Biochemist: The target is a BppU N-terminal domain-containing protein from Veillonella.

Target sequence: MAKKGKSHAAEYDFTLDQGSDYRFQLEIYNSDDTPKDITKNTYVCKIRRDAEDEEVLTEAVATIISNNIVEFHFRDEDTGNIDTDGLNYQELTEATYDILQITPDGEVTRLVNGFCSVSPGISYH

Starting nanobody, numbered sequentially like the target: DVQLVESGGGLVQAGGSLRVSCAASGRTSSINTMGWFRQAPGKEREFVAAISLERNIRYYADSVKGRFTISRDSAKNTVYLQMNSLKPEDTAVYYCAASLRDAFLSSNRESVYDYWGQGTQVTVSS

Here is the predicted structure of the unmutated complex.
């Protein structure tokens, strides 16, 4: 029996395979298409089951690697700890994420929000 | 409707550079994401780069990171792909694609894109 909220991978922005590393980089620009100096900003990317005040499943390590590039790294030890609702190897756990930009002055901007999935594959390998 | 026309393809030697362009026309104000994909002979089409027009964020496939740059000219509804340090394995038909969705991280998925160009051939000789 399919669980409520189950969807195929084409509807998710990305999938985290439990116990595996996942990395992506963003190049950030100003509205005039010039590179944005992000070197003094803080970036946060958290995974939750629901967008509202639900438990954080895991959080990426954010690293500023140049003036306008930030890398998000979901480490294998962190993805391995995600509770997948007891689903078997072939079923995905639906999750939400957002990426927040925090300026030195404390201004918070949500750059991105969307859906991702967590595959319990490494737990069963 | 939106129409996309690629141009700028051609033959270039390994180590060289080439810029391809994608001109969008029609109802372009509804476009939120533009992307580049490529297809080599006998292979599946793969993601190259994308730009979120609203968020001003650019995203690249690992195989082109540091060598390729996606950019735009908003005055002309044109998106560019500057390809430097070209390798023979970059040989492919390059396709421009547009999405009505703000398809940030999912911009690497073909299913996100609503409109596609006809493609422009890039050939890198060794």
């Amino acid at each position: 029996m399919a669980k409520k909220g189950k969807s195929h991978a084409a509807e998710y922005d990305f999938t985290l395979d439990q116990g595996s590393d996942y990395r992506f980089q963003l190049e950030i620009y100003n509205s005039d298409d010039t590179p944005k100096d992000i070197t003094k900003n803080t970036y946060v990317c958290k995974i939750r089951r629901d967008a509202e005040d639900e438990e954080v499943l895991t959080e990426a390590v954010a690293t500023i690697i140049s003036n306008n590039i930030v890398e998000f790294h979901f480490r294998d030890e962190d993805t391995g700890n995600i509770d997948t609702d007891g689903l078997n190897y072939q079923e995905l756990t639906e999750a939400t994420y957002d990426i927040l930009q925090i300026t030195p002055d404390g201004e918070v901007t949500r750059l991105v929000n969307g859906f991702c999935s967590v595959s319990p594959g490494i737990s069963y390998h | 409707d939106v129409q996309l026309v690629e141009s700028g393809g051609g033959l270039v030697q390994a180590g060289g550079s080439l810029r391809v362009s994608c001109a969008a026309s029609g109802r372009t104000s509804s476009i939120n994401t533009m992307g580049w994909f490529r297809q080599a002979p006998g292979k599946e089409r793969e993601f190259v780069a994308a730009i979120s027009l609203e968020r001003n964020i650019r995203y690249y496939a690992d195989s082109v990171k540091g060598r390729f740059t996606i950019s735009r000219d908003s005055a002309k509804n044109t998106v560019y792909l500057q390809m430097n340090s070209l390798k023979p394995e970059d040989t492919a038909v390059y396709y421009c694609a547009a999405s009505l969705r703000d398809a940030f991280l999912s911009s690497n998925r073909e299913s996100v894109y609503d409109y596609w160009g006809q493609g422009t051939q890039v050939t890198v000789s060794s």

Structural biologist: All the structures and binding effects here come from computation, not measurement.

Biochemist: Does swapping the binder's Arg58 to Thr gain or lose predicted affinity?

Structural biologist: It loses a great deal. In CDR2, Arg58 makes a backbone hydrogen bond with the target's Glu27 and rests against its Tyr29. With threonine, no reliable binding arrangement emerges. Threonine has the same backbone groups, so the long side chain probably matters.

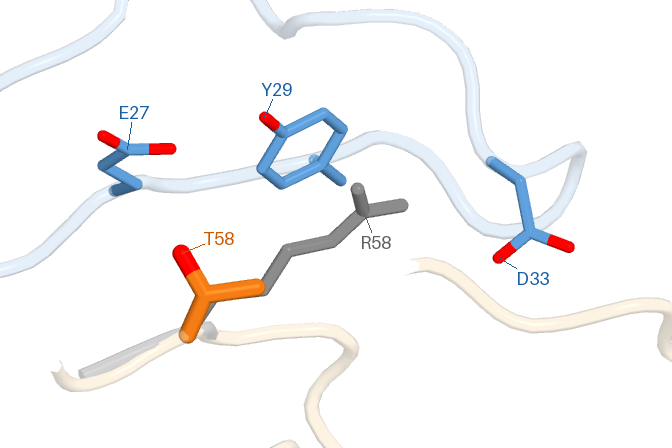
Arg58 to Thr, overlaid on the earlier pose, with the old side chain gray, the new one orange and target Glu27, Tyr29 and Asp33 blue. The close-ups each come from a single predicted structure, whose polar contacts are dashed; some don't hold up in repeat predictions, and the text doesn't count them.

Biochemist: Would Ser111 to Ala make the binder worse or better?

Structural biologist: Neither, by prediction, so serine stays. This CDR3 residue only grazes the target's Ala10, and alanine has no consistent partner. Binder Phe104 also loses contact with target Leu26, at no apparent cost.

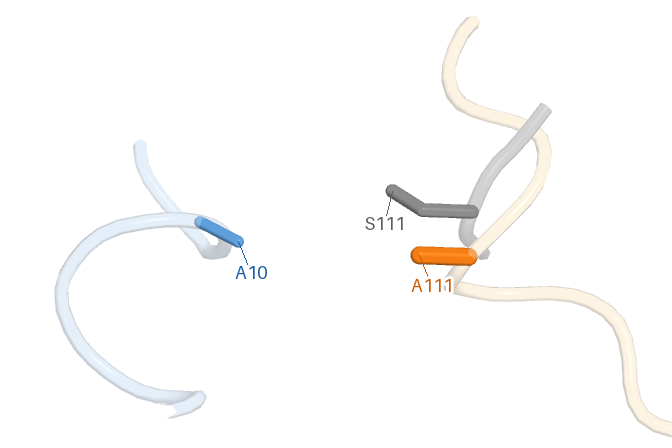
Ser111 to Ala, with target Ala10.

Biochemist: Tighter or looser binding after Arg55 to Leu?

Structural biologist: Tighter in the prediction, making this the best design so far. In CDR2, Arg55 lies against target Leu111 and hydrogen bonds to its backbone. Leucine keeps only the packing, which plausibly suits that nonpolar neighbor. Binder Asn56 gains hydrogen bonds to target Asp33 and the Asn30 backbone, and binder Arg72 to the target's Ser31 backbone, while binder Lys65 leaves target Gln25.

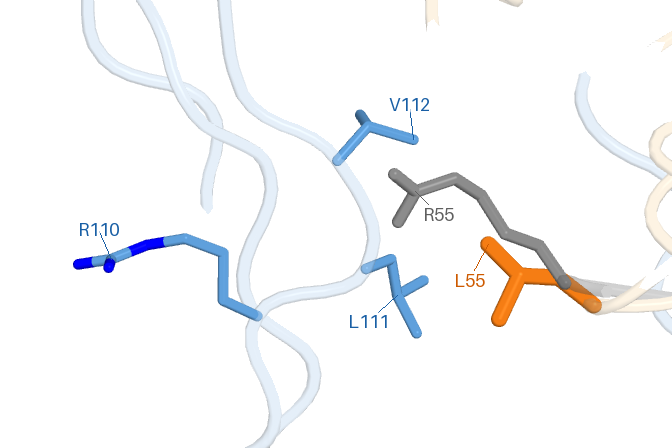
Arg55 to Leu, with target Arg110, Leu111 and Val112.

Biochemist: With Leu55 in place, what does Arg58 to Val do to affinity?

Structural biologist: It sharply reduces predicted affinity, leaving no dependable pose. Arg58 now also forms a salt bridge with target Asp33. Short, neutral valine cannot supply that, and probably covers target Tyr29 poorly.

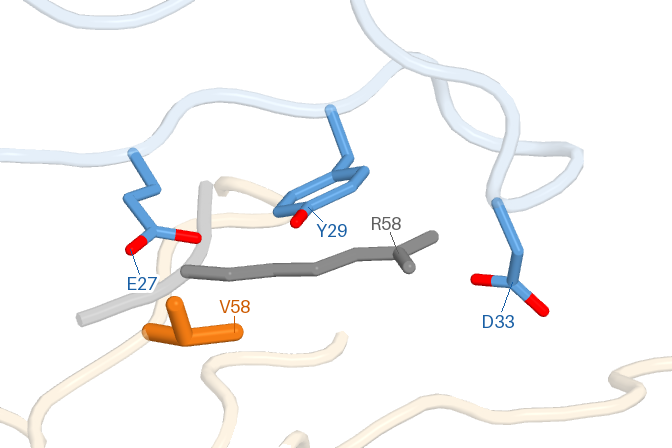
Arg58 to Val, with target Glu27, Tyr29 and Asp33.

Biochemist: Does the Ile57 to Val variant gain or lose affinity?

Structural biologist: It is predicted to lose heavily, with its placement uncertain. This CDR2 isoleucine nestles against the target's Leu26 and Leu111. Valine is just one carbon smaller, which suggests a demanding hydrophobic fit.

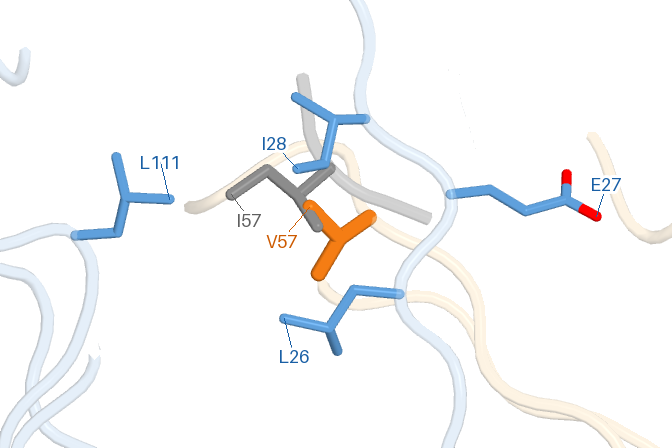
Ile57 to Val, with target Leu26, Glu27, Ile28 and Leu111.

Biochemist: Would Arg58 to Leu together with Arg101 to His be worse or better?

Structural biologist: Far worse in the model, with no convincing complex. Leucine cannot replace Arg58's salt bridge to target Asp33, while Arg101, in CDR3, only skims target Glu11. Earlier trials make position 58 the suspect, but this one cannot separate the swaps.

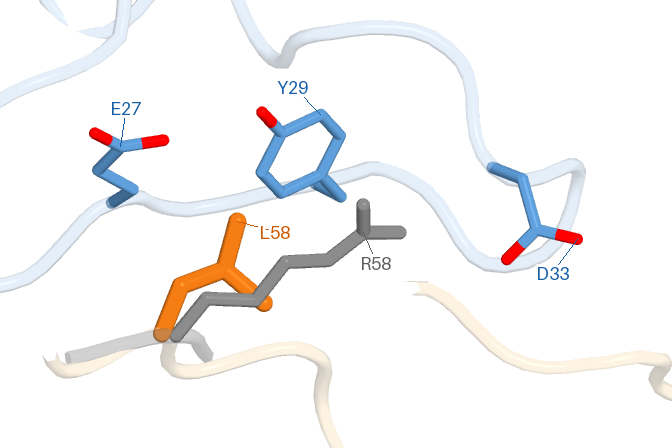
Arg58 to Leu, overlaid on the earlier pose, with target Glu27, Tyr29 and Asp33.

Biochemist: Tighter or looser after Arg58 to Asp?

Structural biologist: Much looser, as computed, and the binder finds no trustworthy position. Aspartate brings negative charge near the target's Glu27 and Asp33. Neutral replacements also fare badly, though, so losing arginine's reach and charge may be explanation enough.

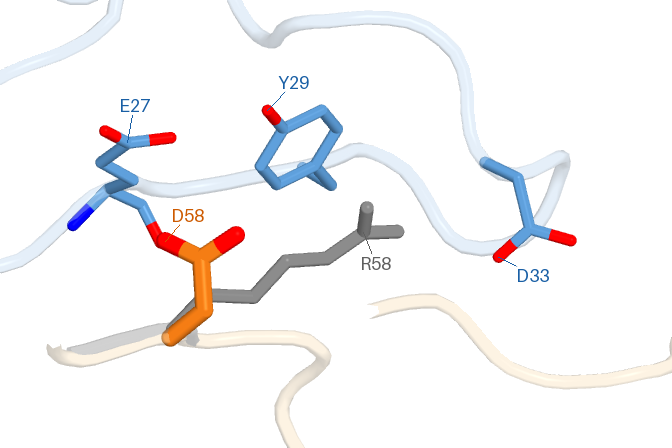
Arg58 to Asp, overlaid on the earlier pose, with target Glu27, Tyr29 and Asp33.

Biochemist: What does Asn56 to Gly do to affinity?

Structural biologist: It greatly reduces expected affinity, and the pose is unresolved. Asn56, in CDR2, pairs backbones with target Tyr29, leans on that residue, and hydrogen bonds to target Asn30 and Asp33. Glycine has no side chain to support this network.

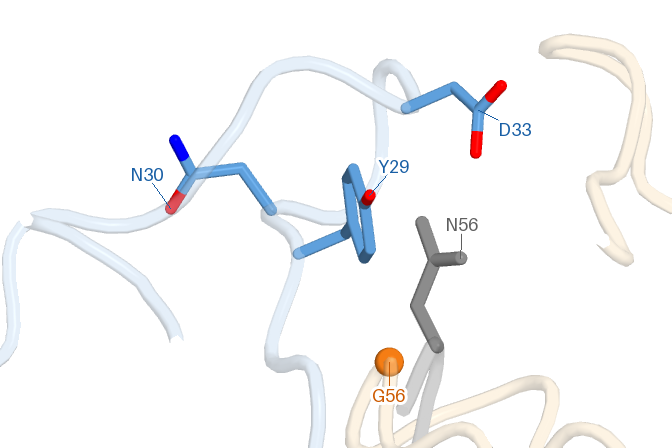
Asn56 to Gly, with target Tyr29, Asn30 and Asp33.

Biochemist: Is affinity gained or lost with Asp102 to Ala plus Leu105 to Val?

Structural biologist: Gained, the prediction says, and both CDR3 swaps enter the best design so far. Asp102 only brushes target Asn113, whereas Leu105 sits against target Phe14, Phe24, Tyr97 and Val112. Neither replacement keeps a stable contact, but binder Arg109 settles against target Tyr12 and Asp13. Losing hydrophobic packing usually hurts, so the contacts don't readily explain this, and neither swap can be credited alone.

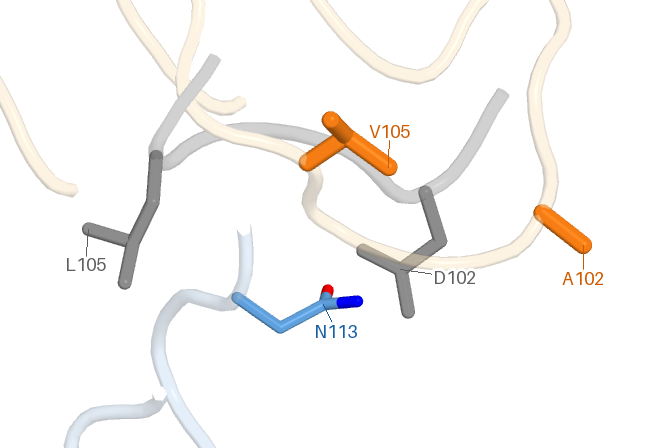
Leu105 to Val and Asp102 to Ala, with the old binder overlaid on the new pose, beside target Asn113.

Biochemist: Would the binder's Thr33 to Val make it worse or better?

Structural biologist: Worse, by prediction. Neither residue at this CDR1 position holds on to the target. Binder Ile57 and Tyr59 actually gain packing, on target Ile28 and Phe24 respectively, so the contacts don't account for the decline.

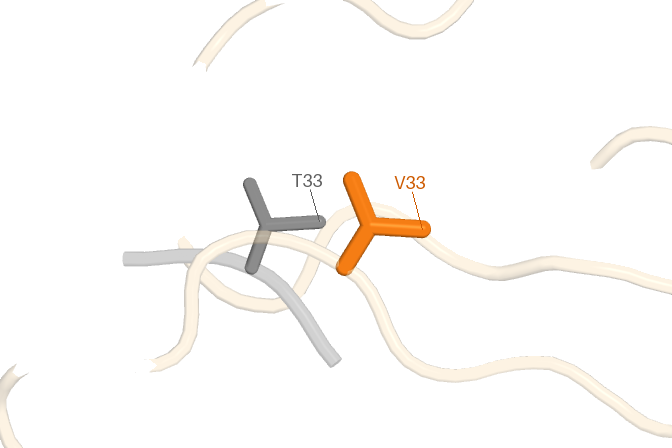
Binder Thr33 to Val, with no target residue close enough to draw.

Biochemist: Tighter or looser after Leu55 to Gly and Asn108 to Val?

Structural biologist: Far looser in the model, with no credible docking. Glycine removes the side chain covering target Leu111, while Asn108, in CDR3, has only a glancing contact with target Asp13. The lost leucine seems the likelier cause, but the swaps are not tested separately.

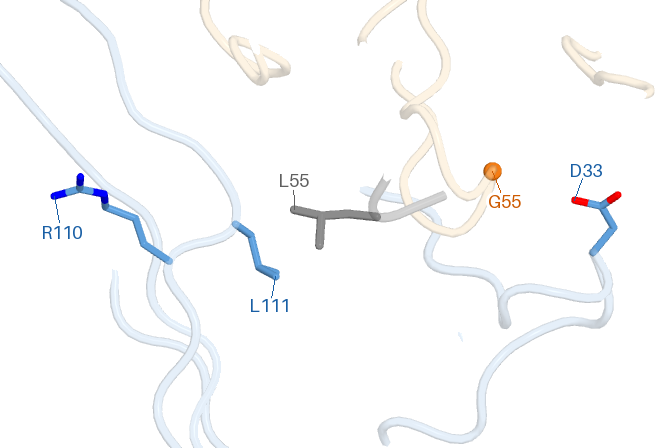
Leu55 to Gly, overlaid on the earlier pose, with target Asp33, Arg110 and Leu111.

Biochemist: What does Asn32 to Tyr do to affinity?

Structural biologist: It reduces predicted affinity. This CDR1 position has no lasting target contact before or after, so the interface offers no explanation. The larger ring might disturb the binder's own loops.

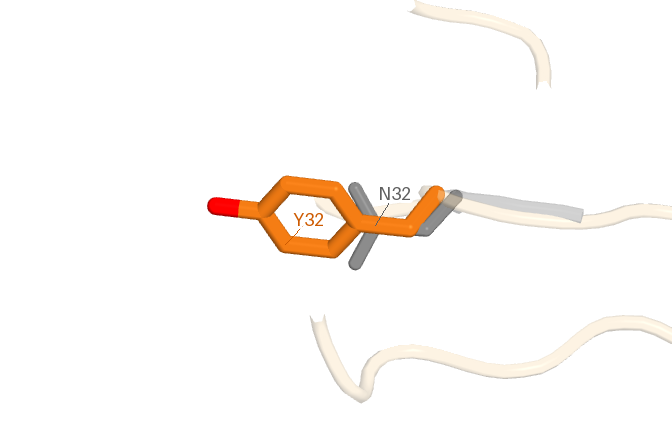
Asn32 to Tyr, with no target residue close enough to draw.

Biochemist: Does Asn56 to Ala gain or lose affinity?

Structural biologist: It loses much of its computed affinity, and the pose is again doubtful. Alanine is less flexible than glycine yet also fares badly. That points to the asparagine's amide, presumably needed for hydrogen bonding around target Asn30 and Asp33.

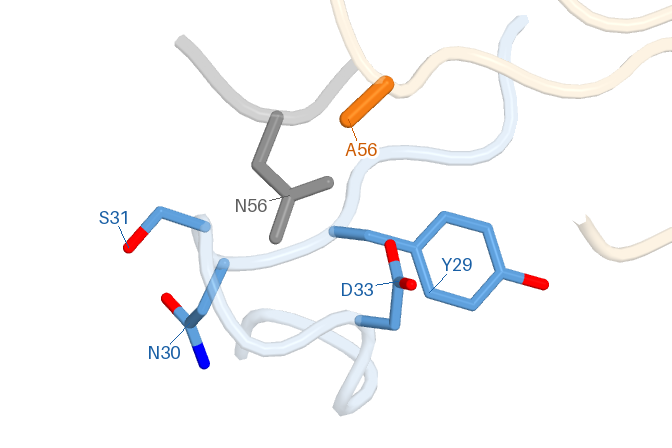
Asn56 to Ala, with target Tyr29, Asn30, Ser31 and Asp33.

Biochemist: Would Phe104 to Lys be worse or better?

Structural biologist: Much worse, as modelled. In CDR3, Phe104 lightly touches target Val112 and Asn113. Lysine instead forms a salt bridge with target Glu11, and the binder shifts. Despite some new packing, Asn56 loses its hydrogen bonds to target Asn30 and Asp33, and binder Arg109 leaves target Tyr12. The new charge pair apparently cannot repay those losses.

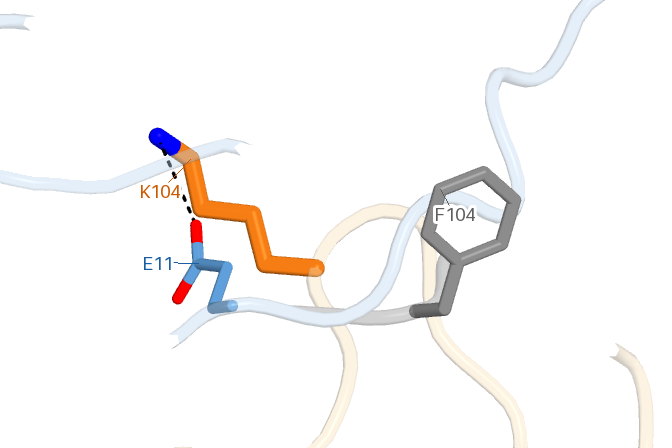
Phe104 to Lys, with the old binder overlaid on the new pose, beside target Glu11.

Biochemist: Tighter or looser after Tyr59 to Ile with Ser111 to Glu?

Structural biologist: Predicted to be much looser, without a well-defined complex. Tyr59, in CDR2, lies against target Leu26, and Ser111 now just reaches target Glu11. Losing the ring could hurt, as could putting two glutamates together, and this trial cannot say which.

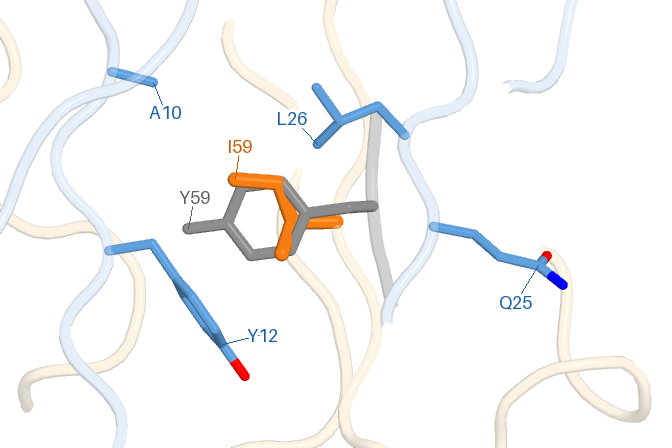
Tyr59 to Ile, with target Ala10, Tyr12, Gln25 and Leu26.

Biochemist: What do Ile57 to Leu and Arg109 to Asn together do to affinity?

Structural biologist: They reduce it steeply in the prediction, leaving the binding mode unclear. Leucine changes the branching against target Leu26 and Leu111, while asparagine shortens the CDR3 side chain lying along target Tyr12 and Asp13. Either could be responsible.

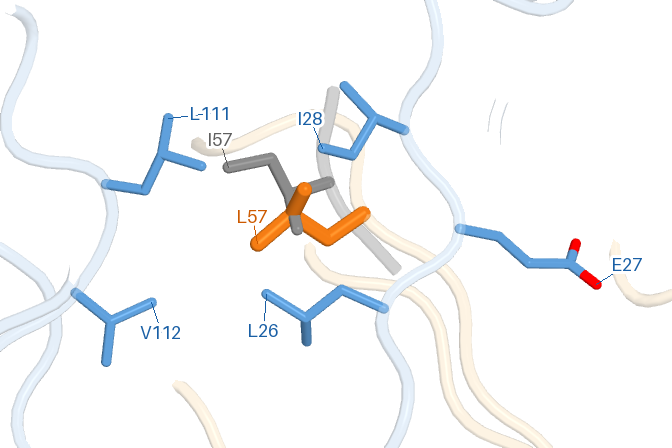
Ile57 to Leu, with target Leu26, Glu27, Ile28, Leu111 and Val112.

Biochemist: Does Ser106 to His gain or lose affinity?

Structural biologist: It gains predicted affinity and is kept. In CDR3, Ser106 hydrogen bonds to target Asp13. Histidine instead packs against target Phe14, Phe24 and Tyr97, where binder Leu105 once sat, and hydrogen bonds to Tyr97. A polar ring seems well suited to aromatic neighbors that include a hydroxyl. Binder Ser107 replaces Arg109 against target Asp13, while binder Ile57 and Ala103 gain contact with target Ile28 and Asn113, respectively.

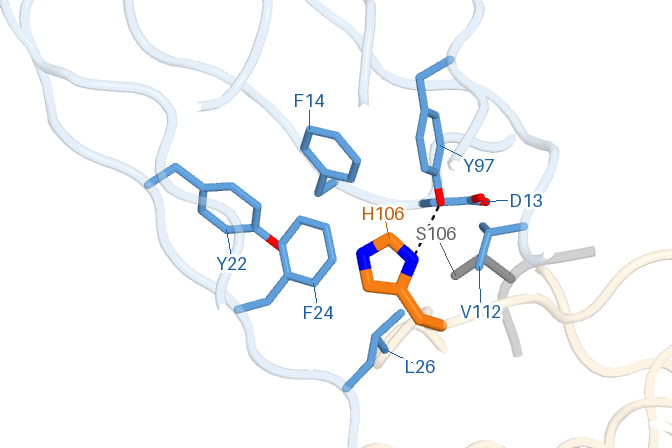
Ser106 to His, with target Asp13, Phe14, Tyr22, Phe24, Leu26, Tyr97 and Val112.

Biochemist: Which design is best overall?

Structural biologist: The one combining Arg55 to Leu, Asp102 to Ala, Leu105 to Val and Ser106 to His. It is predicted to bind far better than the starting nanobody, with a confidently modelled interface.

Final sequence: DVQLVESGGGLVQAGGSLRVSCAASGRTSSINTMGWFRQAPGKEREFVAAISLELNIRYYADSVKGRFTISRDSAKNTVYLQMNSLKPEDTAVYYCAASLRAAFVHSNRESVYDYWGQGTQVTVSS

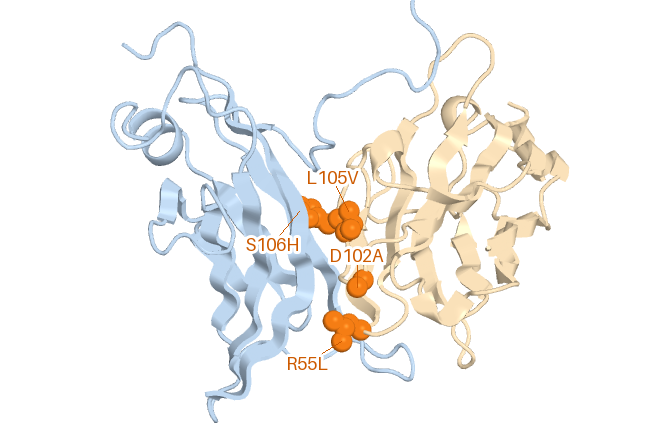
The final complex, with the target pale blue, the binder pale orange and the changed side chains as orange spheres.

Biochemist: What does this target want from a binder?

Structural biologist: The predictions favor a CDR2 that pairs backbones with the target's strand at Glu27 and Tyr29. They favor hydrophobic Leu55 and Ile57 against the target's Leu111 and Leu26, Asn56 for hydrogen bonding, and long, positive Arg58 by the target's Tyr29 and Asp33. Binder Arg72 also pairs with that aspartate.

In CDR3, they favor a polar ring, His106, against the target's aromatic cluster, and nonpolar Phe104 by target Val112. Binder Tyr59 and Arg109 contribute packing, though neither is tested alone.

They argue against shrinking binder residues 56 to 58, putting lysine at 104, or assuming that CDR1 swaps are harmless because they sit away from the target.